Mutational analysis of an antibody Fv against an ESAT-6-like protein

The starting design was an antibody Fv whose heavy chain (HC) and light chain (LC) lay across the helices of an ESAT-6-like protein from Bacillota. All structures and changes in binding described here were computed, and none was measured.

Target sequence: MAYFQVTSSDLRSKAGRLSDLNSQFKARASQLGEQETSLCSMWEGQAKDAFHQAFLRDRQQMDAFILLIERYIQALLEIANRYEQAENRNREIAAARKY

Starting design: VH: QVQLQQSGPRLVRPSQTLSLTCAISGDSITPAPIAWSWIRQSPSRGLEWLGRTSYKSRWNNDYAVSVKSRITVNPDTSRNQFTLQLNSVTPEDTALYYCARSNMLKFAIDIWGQGTLVTVSS VL: QSALTQPASVSGSPGQSITISCTGTSSEVGILLTVSWYQQHPDKAPKVLLYEDSKRPSGVSSRFSGSKSGNTASLTISGLQAEDQADYHCSSLLSLLIEVFGGGTKLTVL

Backbone model:
């Protein structure tokens, strides 16, 4: 069985980067919503109504993606926990050896 | 056997800061996928989620829009507790406040504190 | 007004089934991302009944079931019992991982 060279520290680092990016995406989604609201208050007609409805659907997709990424982050952290437990067990076995 | 024990003042004057503490026993504050939340309940508004803190590579906060300009949720790993600060309170902040444990995979609140009734009044 | 609408009250007789709805009420709410249900008896903290729309935690009776279609979630309680008389709250994730609760439903068992 091939064993990949992945450490618990590597997984936690990736989870941290994803968390930062997801936070930036949340902030941009919020800013985009504020701008769309402002635009719709200054814009009139049937084209504005169609734009607003399309935007609401797109916003729902953004929120679903934010949730998906959060779940990926948590899954990575749980995998990192398992790798850390295996790394600790291997060190304990090595440390307990005599000659 | 995880339990949450709340403490803090029950009367706060308008314009001051409401501060509550939630002590955690039977679990550690940091393990993923666990998050720590504050919820309040009043007759006029029902249950209202206020915010959460969770640890990934650092502490991350999510706050309800209605309070995000006034709220802070602070973890304290050395005391295994977390706090709520709500600034510039008004009588509309009078409510029964709960701390709670939630899960970032399930997004469910599975353990609730006993509740602390906080009255905001002159 | 909550972003999630529940009926203010429902009633049923022992042995009947009842359903409590939870509906997103505005275009700003979006689609219900993940729904949880909580039971609250008088003077007690809420307790989770369902999460992820329909999943039961350990120790929750199979008489409680859930479903979701579009922007509406439903809690069904079959075989009503006197101890089911309580307040029932739905919650969902909405925009930006923000949680919102419904207004709550008082269930009376007649």
């Amino acid at each position: 069985m091939a064993y990949f060279q992945v450490t618990s520290s590597d997984l936690r680092s990736k989870a941290g980067r994803l968390s930062d990016l997801n936070s930036q995406f949340k902030a941009r989604a919020s800013q985009l919503g504020e701008q769309e609201t402002s635009l719709c208050s200054m814009w009139e007609g049937q084209a504005k109504d169609a734009f607003h409805q399309a935007f609401l659907r797109d916003r729902q997709q953004m929120d679903a993606f934010i949730l998906l990424i959060e779940r990926y982050i948590q899954a990575l952290l749980e995998i990192a926990n398992r790798y850390e437990q295996a790394e600790n067990r291997n060190r304990e076995i090595a440390a307990a050896r005599k000659y | 056997q995880v339990q949450l024990q709340q403490s803090g003042p029950r009367l706060v004057r308008p314009s001051q800061t409401l501060s509550l503490t939630c002590a955690i026993s039977g679990d550690s504050i940091t393990p993923a996928p666990i998050a720590w939340s504050w919820i309040r309940q009043s007759p006029s508004r029902g249950l209202e989620w206020l915010g959460r803190t969770s640890y990934k590579s650092r502490w991350n906060n999510d706050y309800a829009v209605s309070v995000k300009s006034r709220i802070t949720v602070n973890p304290d790993t050395s005391r295994n507790q977390f706090t709520l600060q709500l600034n510039s309170v008004t009588p509309e902040d009078t409510a029964l406040y709960y701390c709670a444990r939630s899960n970032m995979l399930k997004f469910a609140i599975d353990i609730w504190g006993q509740g602390t009734l906080v009255t905001v009044s002159s | 007004q909550s972003a999630l609408t529940q009926p203010a009250s429902v009633s049923g007789s022992p042995g009947q089934s009842i359903t409590i709805s939870c509906t997103g009420t505005s275009s700003e709410v979006g689609i219900l991302l993940t729904v949880s249900w909580y039971q609250q008896h008088p003077d007690k903290a809420p307790k989770v009944l369902l999460y992820e729309d329909s999943k039961r935690p350990s120790g929750v009776s199979s008489r409680f079931s859930g479903s979701k279609s579009g922007n509406t979630a439903s809690l069904t309680i079959s075989g009503l019992q006197a101890e089911d008389q309580a307040d029932y709250h739905c919650s969902s994730l909405l925009s930006l991982l923000i949680e919102v609760f419904g207004g709550g439903t008082k269930l009376t068992v007649l």

Numbering is sequential along each chain; binder residues carry HC or LC, and unprefixed residues belong to the target. From CDR-H3, HC M104, HC L105 and HC F107 covered L67, E70, R71 and Q74. LC L33, LC L93 and LC L97 also gathered around L67, while LC S95 hydrogen-bonded to R59 and D63. CDR-H1 rested on Q74 and L77, and salt bridges joined HC K56 to E70, HC R58 to D20 and HC D62 to K26. Each variant was built on, and compared with, the best design so far, termed the reference.

1. The predicted effect of HC L105→Y on binding was strongly detrimental. The CDR-H3 leucine had lain against R71 and Q74, with a backbone hydrogen bond to R71. The variant could not be placed reliably on the target, possibly because the ring was too large for that space.

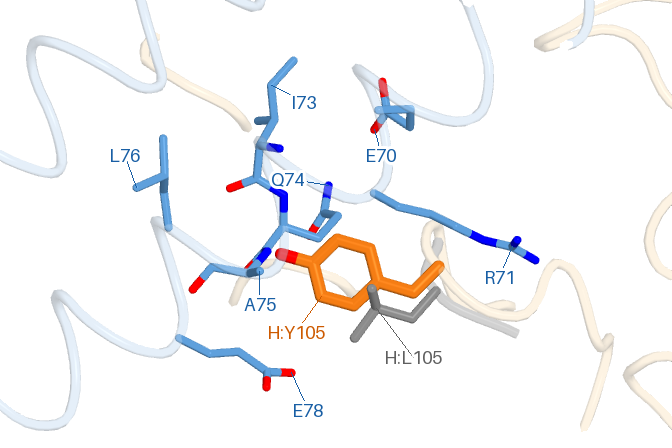
HC L105→Y is overlaid on the earlier pose near R71, Q74 and A75, with the old side chain gray, the new one orange and target residues blue. Each close-up shows one of several predicted models, with close polar atoms joined by dashes; a bond that most other predictions lack is treated as absent in the text.

2. Modelled affinity following LC L33→G turned out higher. This CDR-L1 position exchanged leucine contacts with D63, A64 and L67 for a backbone hydrogen bond to R71. HC F107 shifted from E70 to R71, LC S26 and LC S27 reached Q60 and D63 respectively, and the HC D62 salt bridge opened. Removing the side chain probably let the loop settle closer to the helix. This variant became the reference.

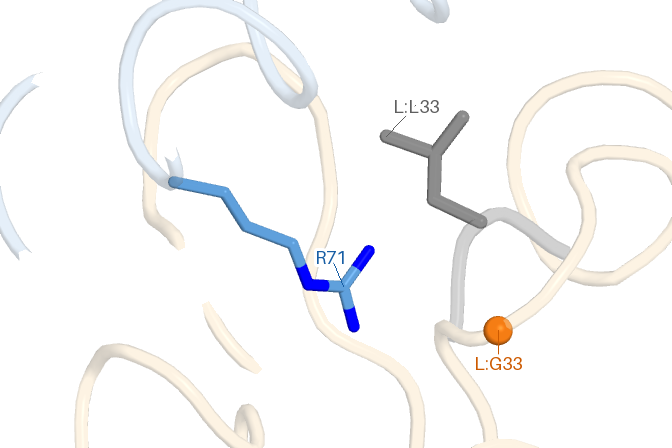
LC L33→G is shown beside R71, with the earlier binder overlaid on the variant's pose.

3. LC L93→E was expected to lower affinity sharply. The leucine, in CDR-L3, had touched L67, whereas the variant gave no dependable binding geometry. A carboxylate is costly to remove from water and was presumably ill suited to this hydrophobic patch.

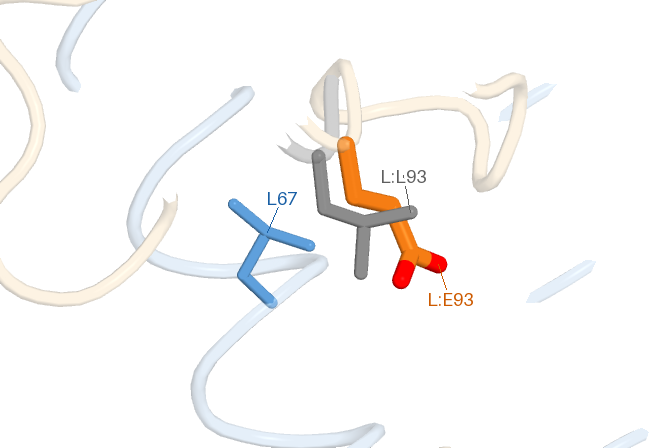
LC L93→E is shown beside L67.

4. For variant HC F107→L, predicted affinity was lower than for the reference. Both side chains met L67 and R71, but HC L105 lost its packing against R71, and LC S26 and LC S27 released Q60 and D63. Salt bridges gained at K26 and R71 did not compensate. The shorter, branched leucine may have supported the surrounding loops less well.

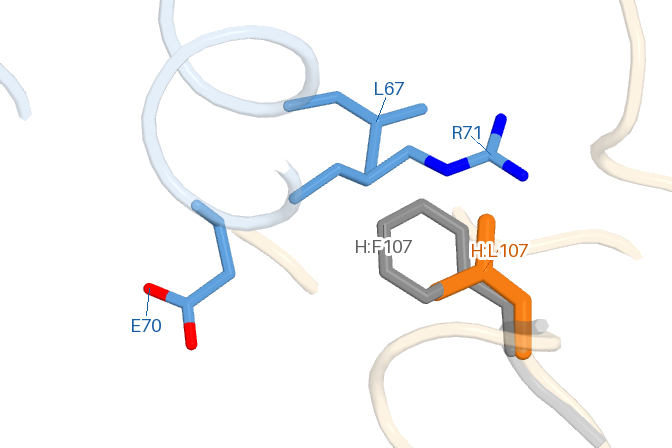
HC F107→L is shown with L67, E70 and R71.

5. As a result of HC P33→K and LC L93→W, much of the computed affinity was lost. The CDR-H1 proline had rested on Q74 and E78, and the leucine on L67. No credible complex emerged; either larger residue might have crowded the helix, but their effects could not be separated.

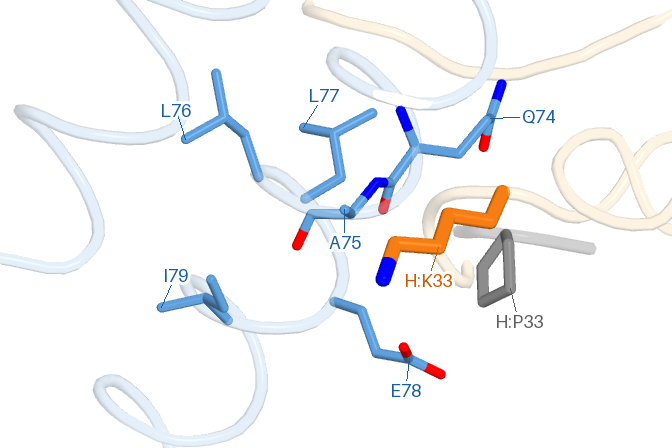
HC P33→K is overlaid on the earlier pose near Q74, L77 and E78.

6. Variant LC S27→I fell far short of the reference in predicted binding. The CDR-L1 serine had hydrogen-bonded to D63, and with isoleucine the binder's placement became uncertain. A branched, nonpolar group beside an acidic residue may have mattered more than the missing bond itself.

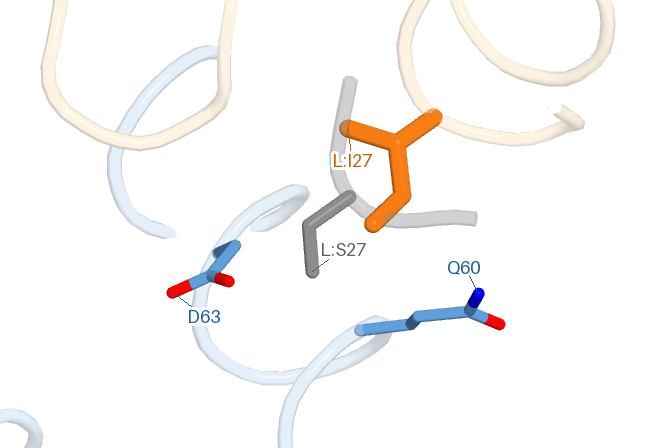
LC S27→I is shown with Q60 and D63.

7. The modelled effect of LC S95→W was severely detrimental. In the reference, this CDR-L3 serine hydrogen-bonded to D63 and fitted against D63 and I66. The variant had no reliable docked position, suggesting that an indole could not be accommodated so near the helix.

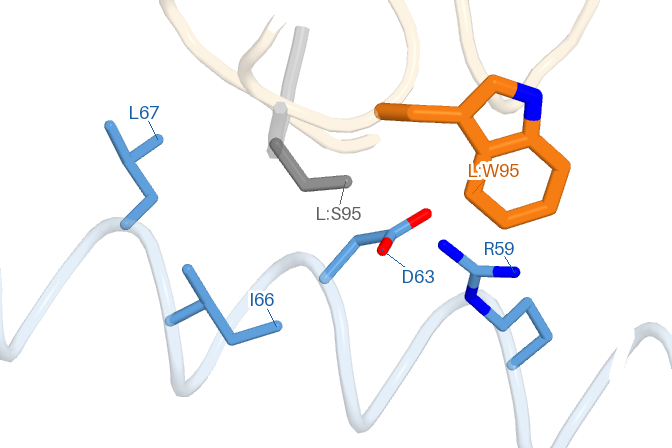
LC S95→W is shown with R59, D63, I66 and L67.

8. Predicted affinity following HC L105→H and LC S95→R turned out far lower. The original residues had engaged R71 and Q74, and D63 and I66, respectively; the new contacts could not be established. Although arginine could in principle pair with D63, its bulk, the polarity of histidine, or both may have spoiled the fit.

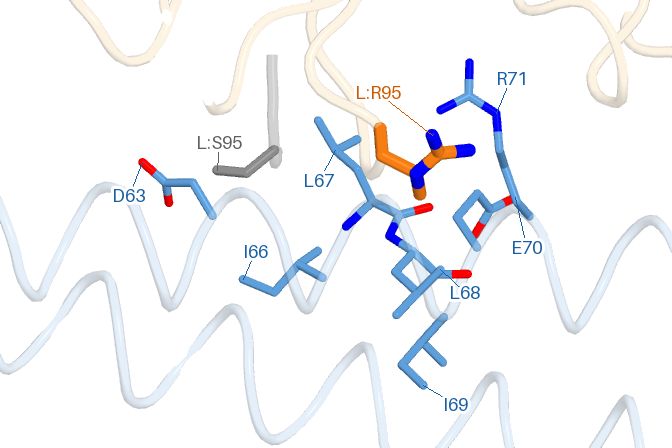
LC S95→R is overlaid on the earlier pose near D63, I66 and L67.

9. HC S54→Q was expected to raise affinity for the target. The CDR-H2 serine had made no consistent contact, whereas glutamine hydrogen-bonded to Q74, and nearby HC S57 gained a bond to the backbone of R12. The longer amide side chain apparently spanned a gap that serine could not. The mutation was carried forward.

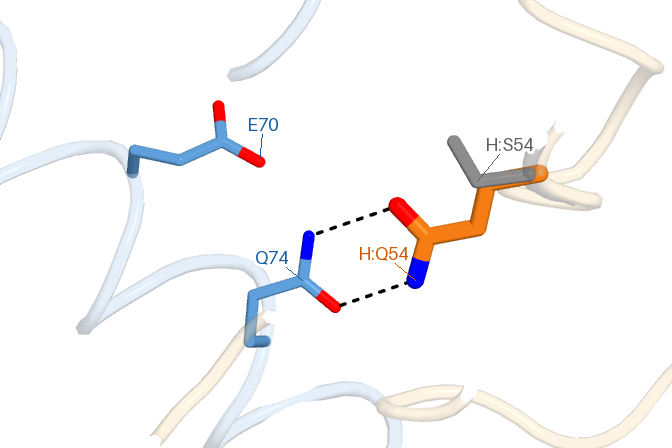
HC S54→Q is shown with E70 and Q74.

10. For the variant combining HC P33→I and LC E52→D, computed affinity was lower than for the reference. Isoleucine added L77 to the proline's contacts with Q74 and E78, and the CDR-L2 aspartate formed a salt bridge with R71, which glutamate had only grazed. However, HC A32 lost its backbone hydrogen bond to N81, HC S57 its bond to R12, and HC L105 its packing against R71. These losses may have outweighed the gains, though neither mutation could be singled out.

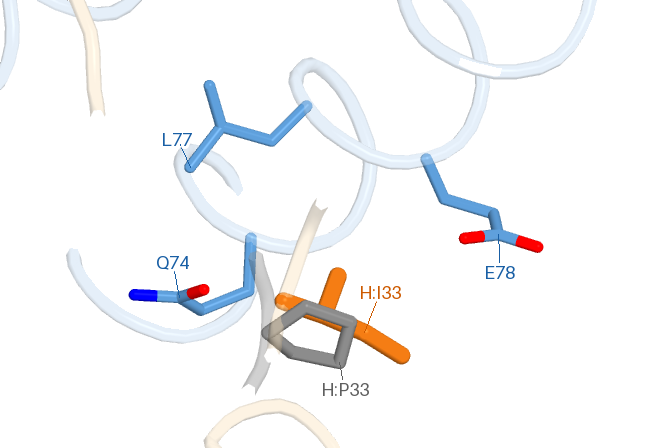
HC P33→I is shown with Q74, L77 and E78.

11. As a result of LC L94→T, predicted affinity was neither appreciably gained nor lost, and the reference was kept. Both residues only brushed L67, so this CDR-L3 side chain seemed to contribute little. The hydrogen bonds from HC S57 to R12 and LC S27 to D63 disappeared without evident cost.

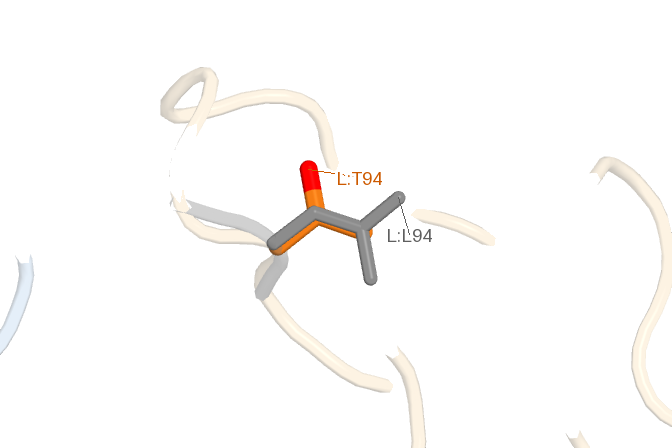
LC L94→T is shown with no target residue near enough to be drawn.

12. Variant LC S26→H roughly matched the reference in modelled binding and was not retained. Histidine lay against Q60 as serine had, although LC S27 lost its bond to D63 and LC G30 its backbone bond to Q60. This edge of the interface appeared to have room for a larger polar residue.

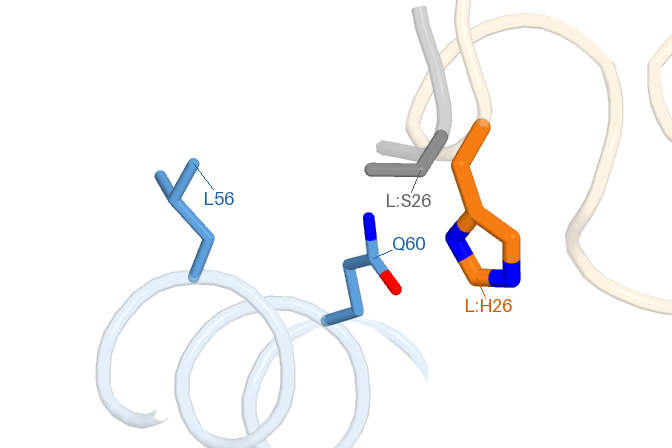
LC S26→H is shown with L56 and Q60.

13. The predicted effect of LC G33→Q was detrimental. Glutamine only skimmed L67 and R71, and the backbone bond to R71 passed from this position to LC L32. HC L105 lost both its bond and its packing with R71, and HC F107 left L67. As with the original leucine, a side chain here seemed to hinder close seating around R71.

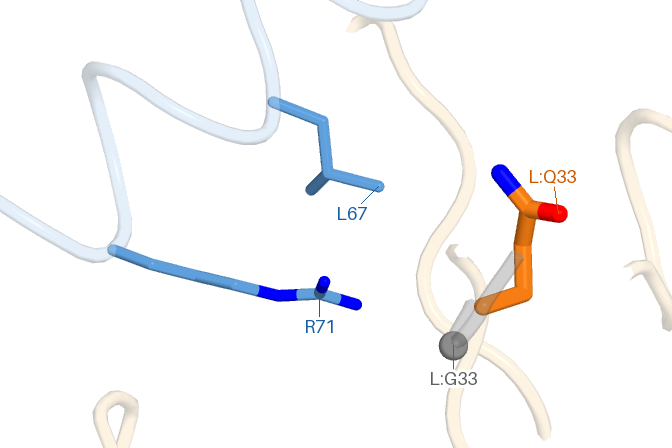
LC G33→Q is shown with L67 and R71.

14. Computed affinity following HC S57→W and LC L96→E turned out essentially unchanged, and neither mutation was kept. Tryptophan replaced the serine's bond to the R12 backbone with packing against A15, G16 and S19. Glutamate gave up the leucine's contact with K26 and formed no lasting salt bridge, despite the complementary charge. The mutations may each have been neutral or may have offset one another.

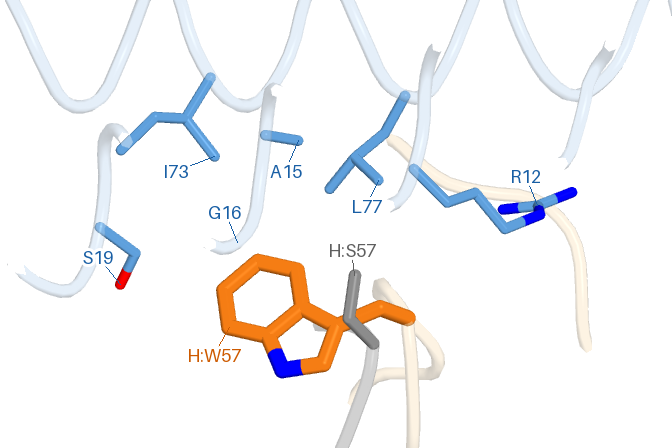
HC S57→W is shown with R12, A15, G16 and S19.

15. HC P31→S together with LC L96→N was expected to raise affinity. Their own contacts did not explain this: serine, like proline, scarcely reached N81, and asparagine touched K26 less than leucine had. Elsewhere, HC T30 and HC Y55 gained backbone hydrogen bonds to R12, with HC Y55 also packing against it, while HC S57, LC S27 and LC L93 lost contacts. Replacing the rigid proline may have let CDR-H1 adjust, but neither mutation was tested alone. Both entered the reference.

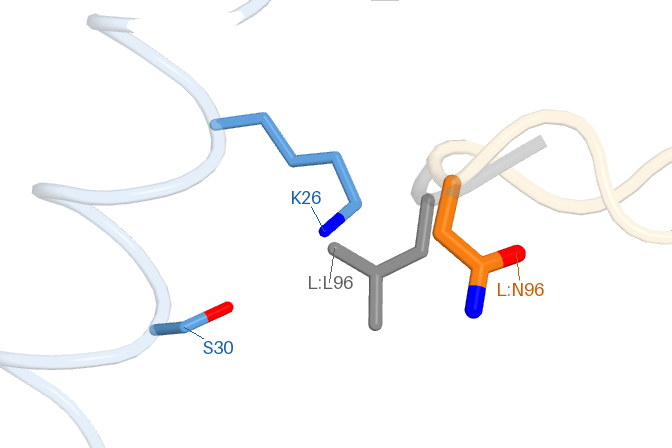
LC L96→N is shown with target residues K26 and S30.

16. For the variant combining HC F107→M and LC N96→A, predicted affinity was similar to that of the reference, which was retained. Methionine kept the phenylalanine's contacts with E70 and R71 but not with L67, which LC L93 met again. Alanine, like asparagine, hardly touched K26. Flexible methionine may have replaced the ring better than leucine did, although the background and accompanying mutation differed.

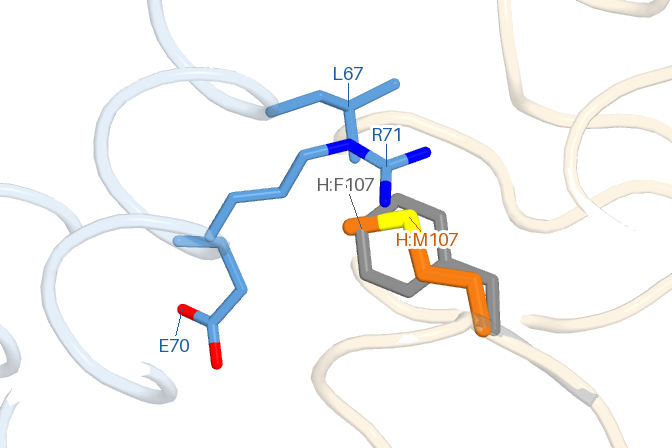
HC F107→M is shown with L67, E70 and R71.

17. As a result of LC S95→D, modelled affinity declined. Serine had hydrogen-bonded to D63 and nestled against D63, I66 and L67; aspartate touched only D63, bringing two negative charges together. Their repulsion probably disturbed the neighbouring loop as well, since LC G30 lost its bond to Q60 and LC I31 its contacts with D63 and L67.

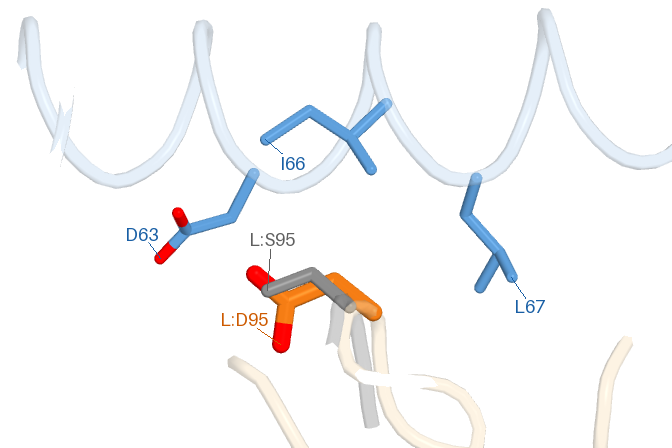
LC S95→D is shown with D63, I66 and L67.

The best design overall was variant 15, which carried HC P31→S, HC S54→Q, LC L33→G and LC L96→N. Its interface was modelled with confidence, and its predicted binding was far better than that of the starting design.

Final design: VH: QVQLQQSGPRLVRPSQTLSLTCAISGDSITSAPIAWSWIRQSPSRGLEWLGRTQYKSRWNNDYAVSVKSRITVNPDTSRNQFTLQLNSVTPEDTALYYCARSNMLKFAIDIWGQGTLVTVSS VL: QSALTQPASVSGSPGQSITISCTGTSSEVGILGTVSWYQQHPDKAPKVLLYEDSKRPSGVSSRFSGSKSGNTASLTISGLQAEDQADYHCSSLLSNLIEVFGGGTKLTVL

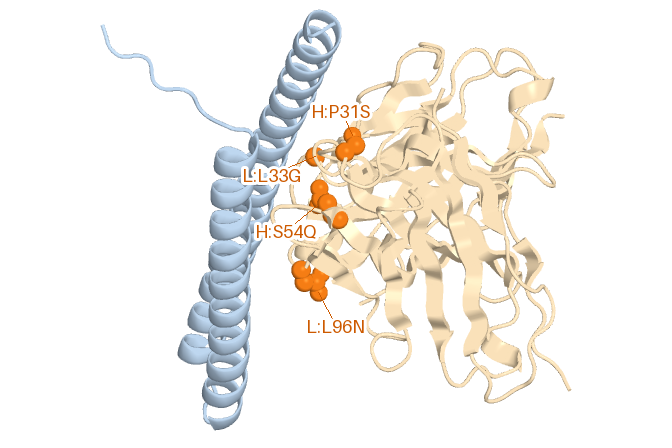
The final complex is shown with the target pale blue, the binder pale orange and the side chains that differ from the start as orange spheres.

Taken together, the predictions favored a binder fitted closely along the helical stretch from Q60 to N81. At its centre they preferred leucine at HC 105 and phenylalanine, or possibly methionine, at HC 107, while R71 was also held by the backbone of a glycine at LC 33 and a salt bridge from LC E52. Around L67 they favored aliphatic residues, as at LC 31 and LC 93. Polar partners needed the appropriate reach: a small serine at LC 95 for D63 and a longer glutamine at HC 54 for Q74. Basic residues at HC 56 and HC 58 paired with E70 and D20, and HC backbone groups engaged R12, whereas LC 26, LC 94 and apparently LC 96 tolerated change. The predictions disfavored leucine or glutamine at LC 33, bulk or negative charge at LC 95, glutamate at LC 93, isoleucine at LC 27, tyrosine at HC 105 and leucine at HC 107.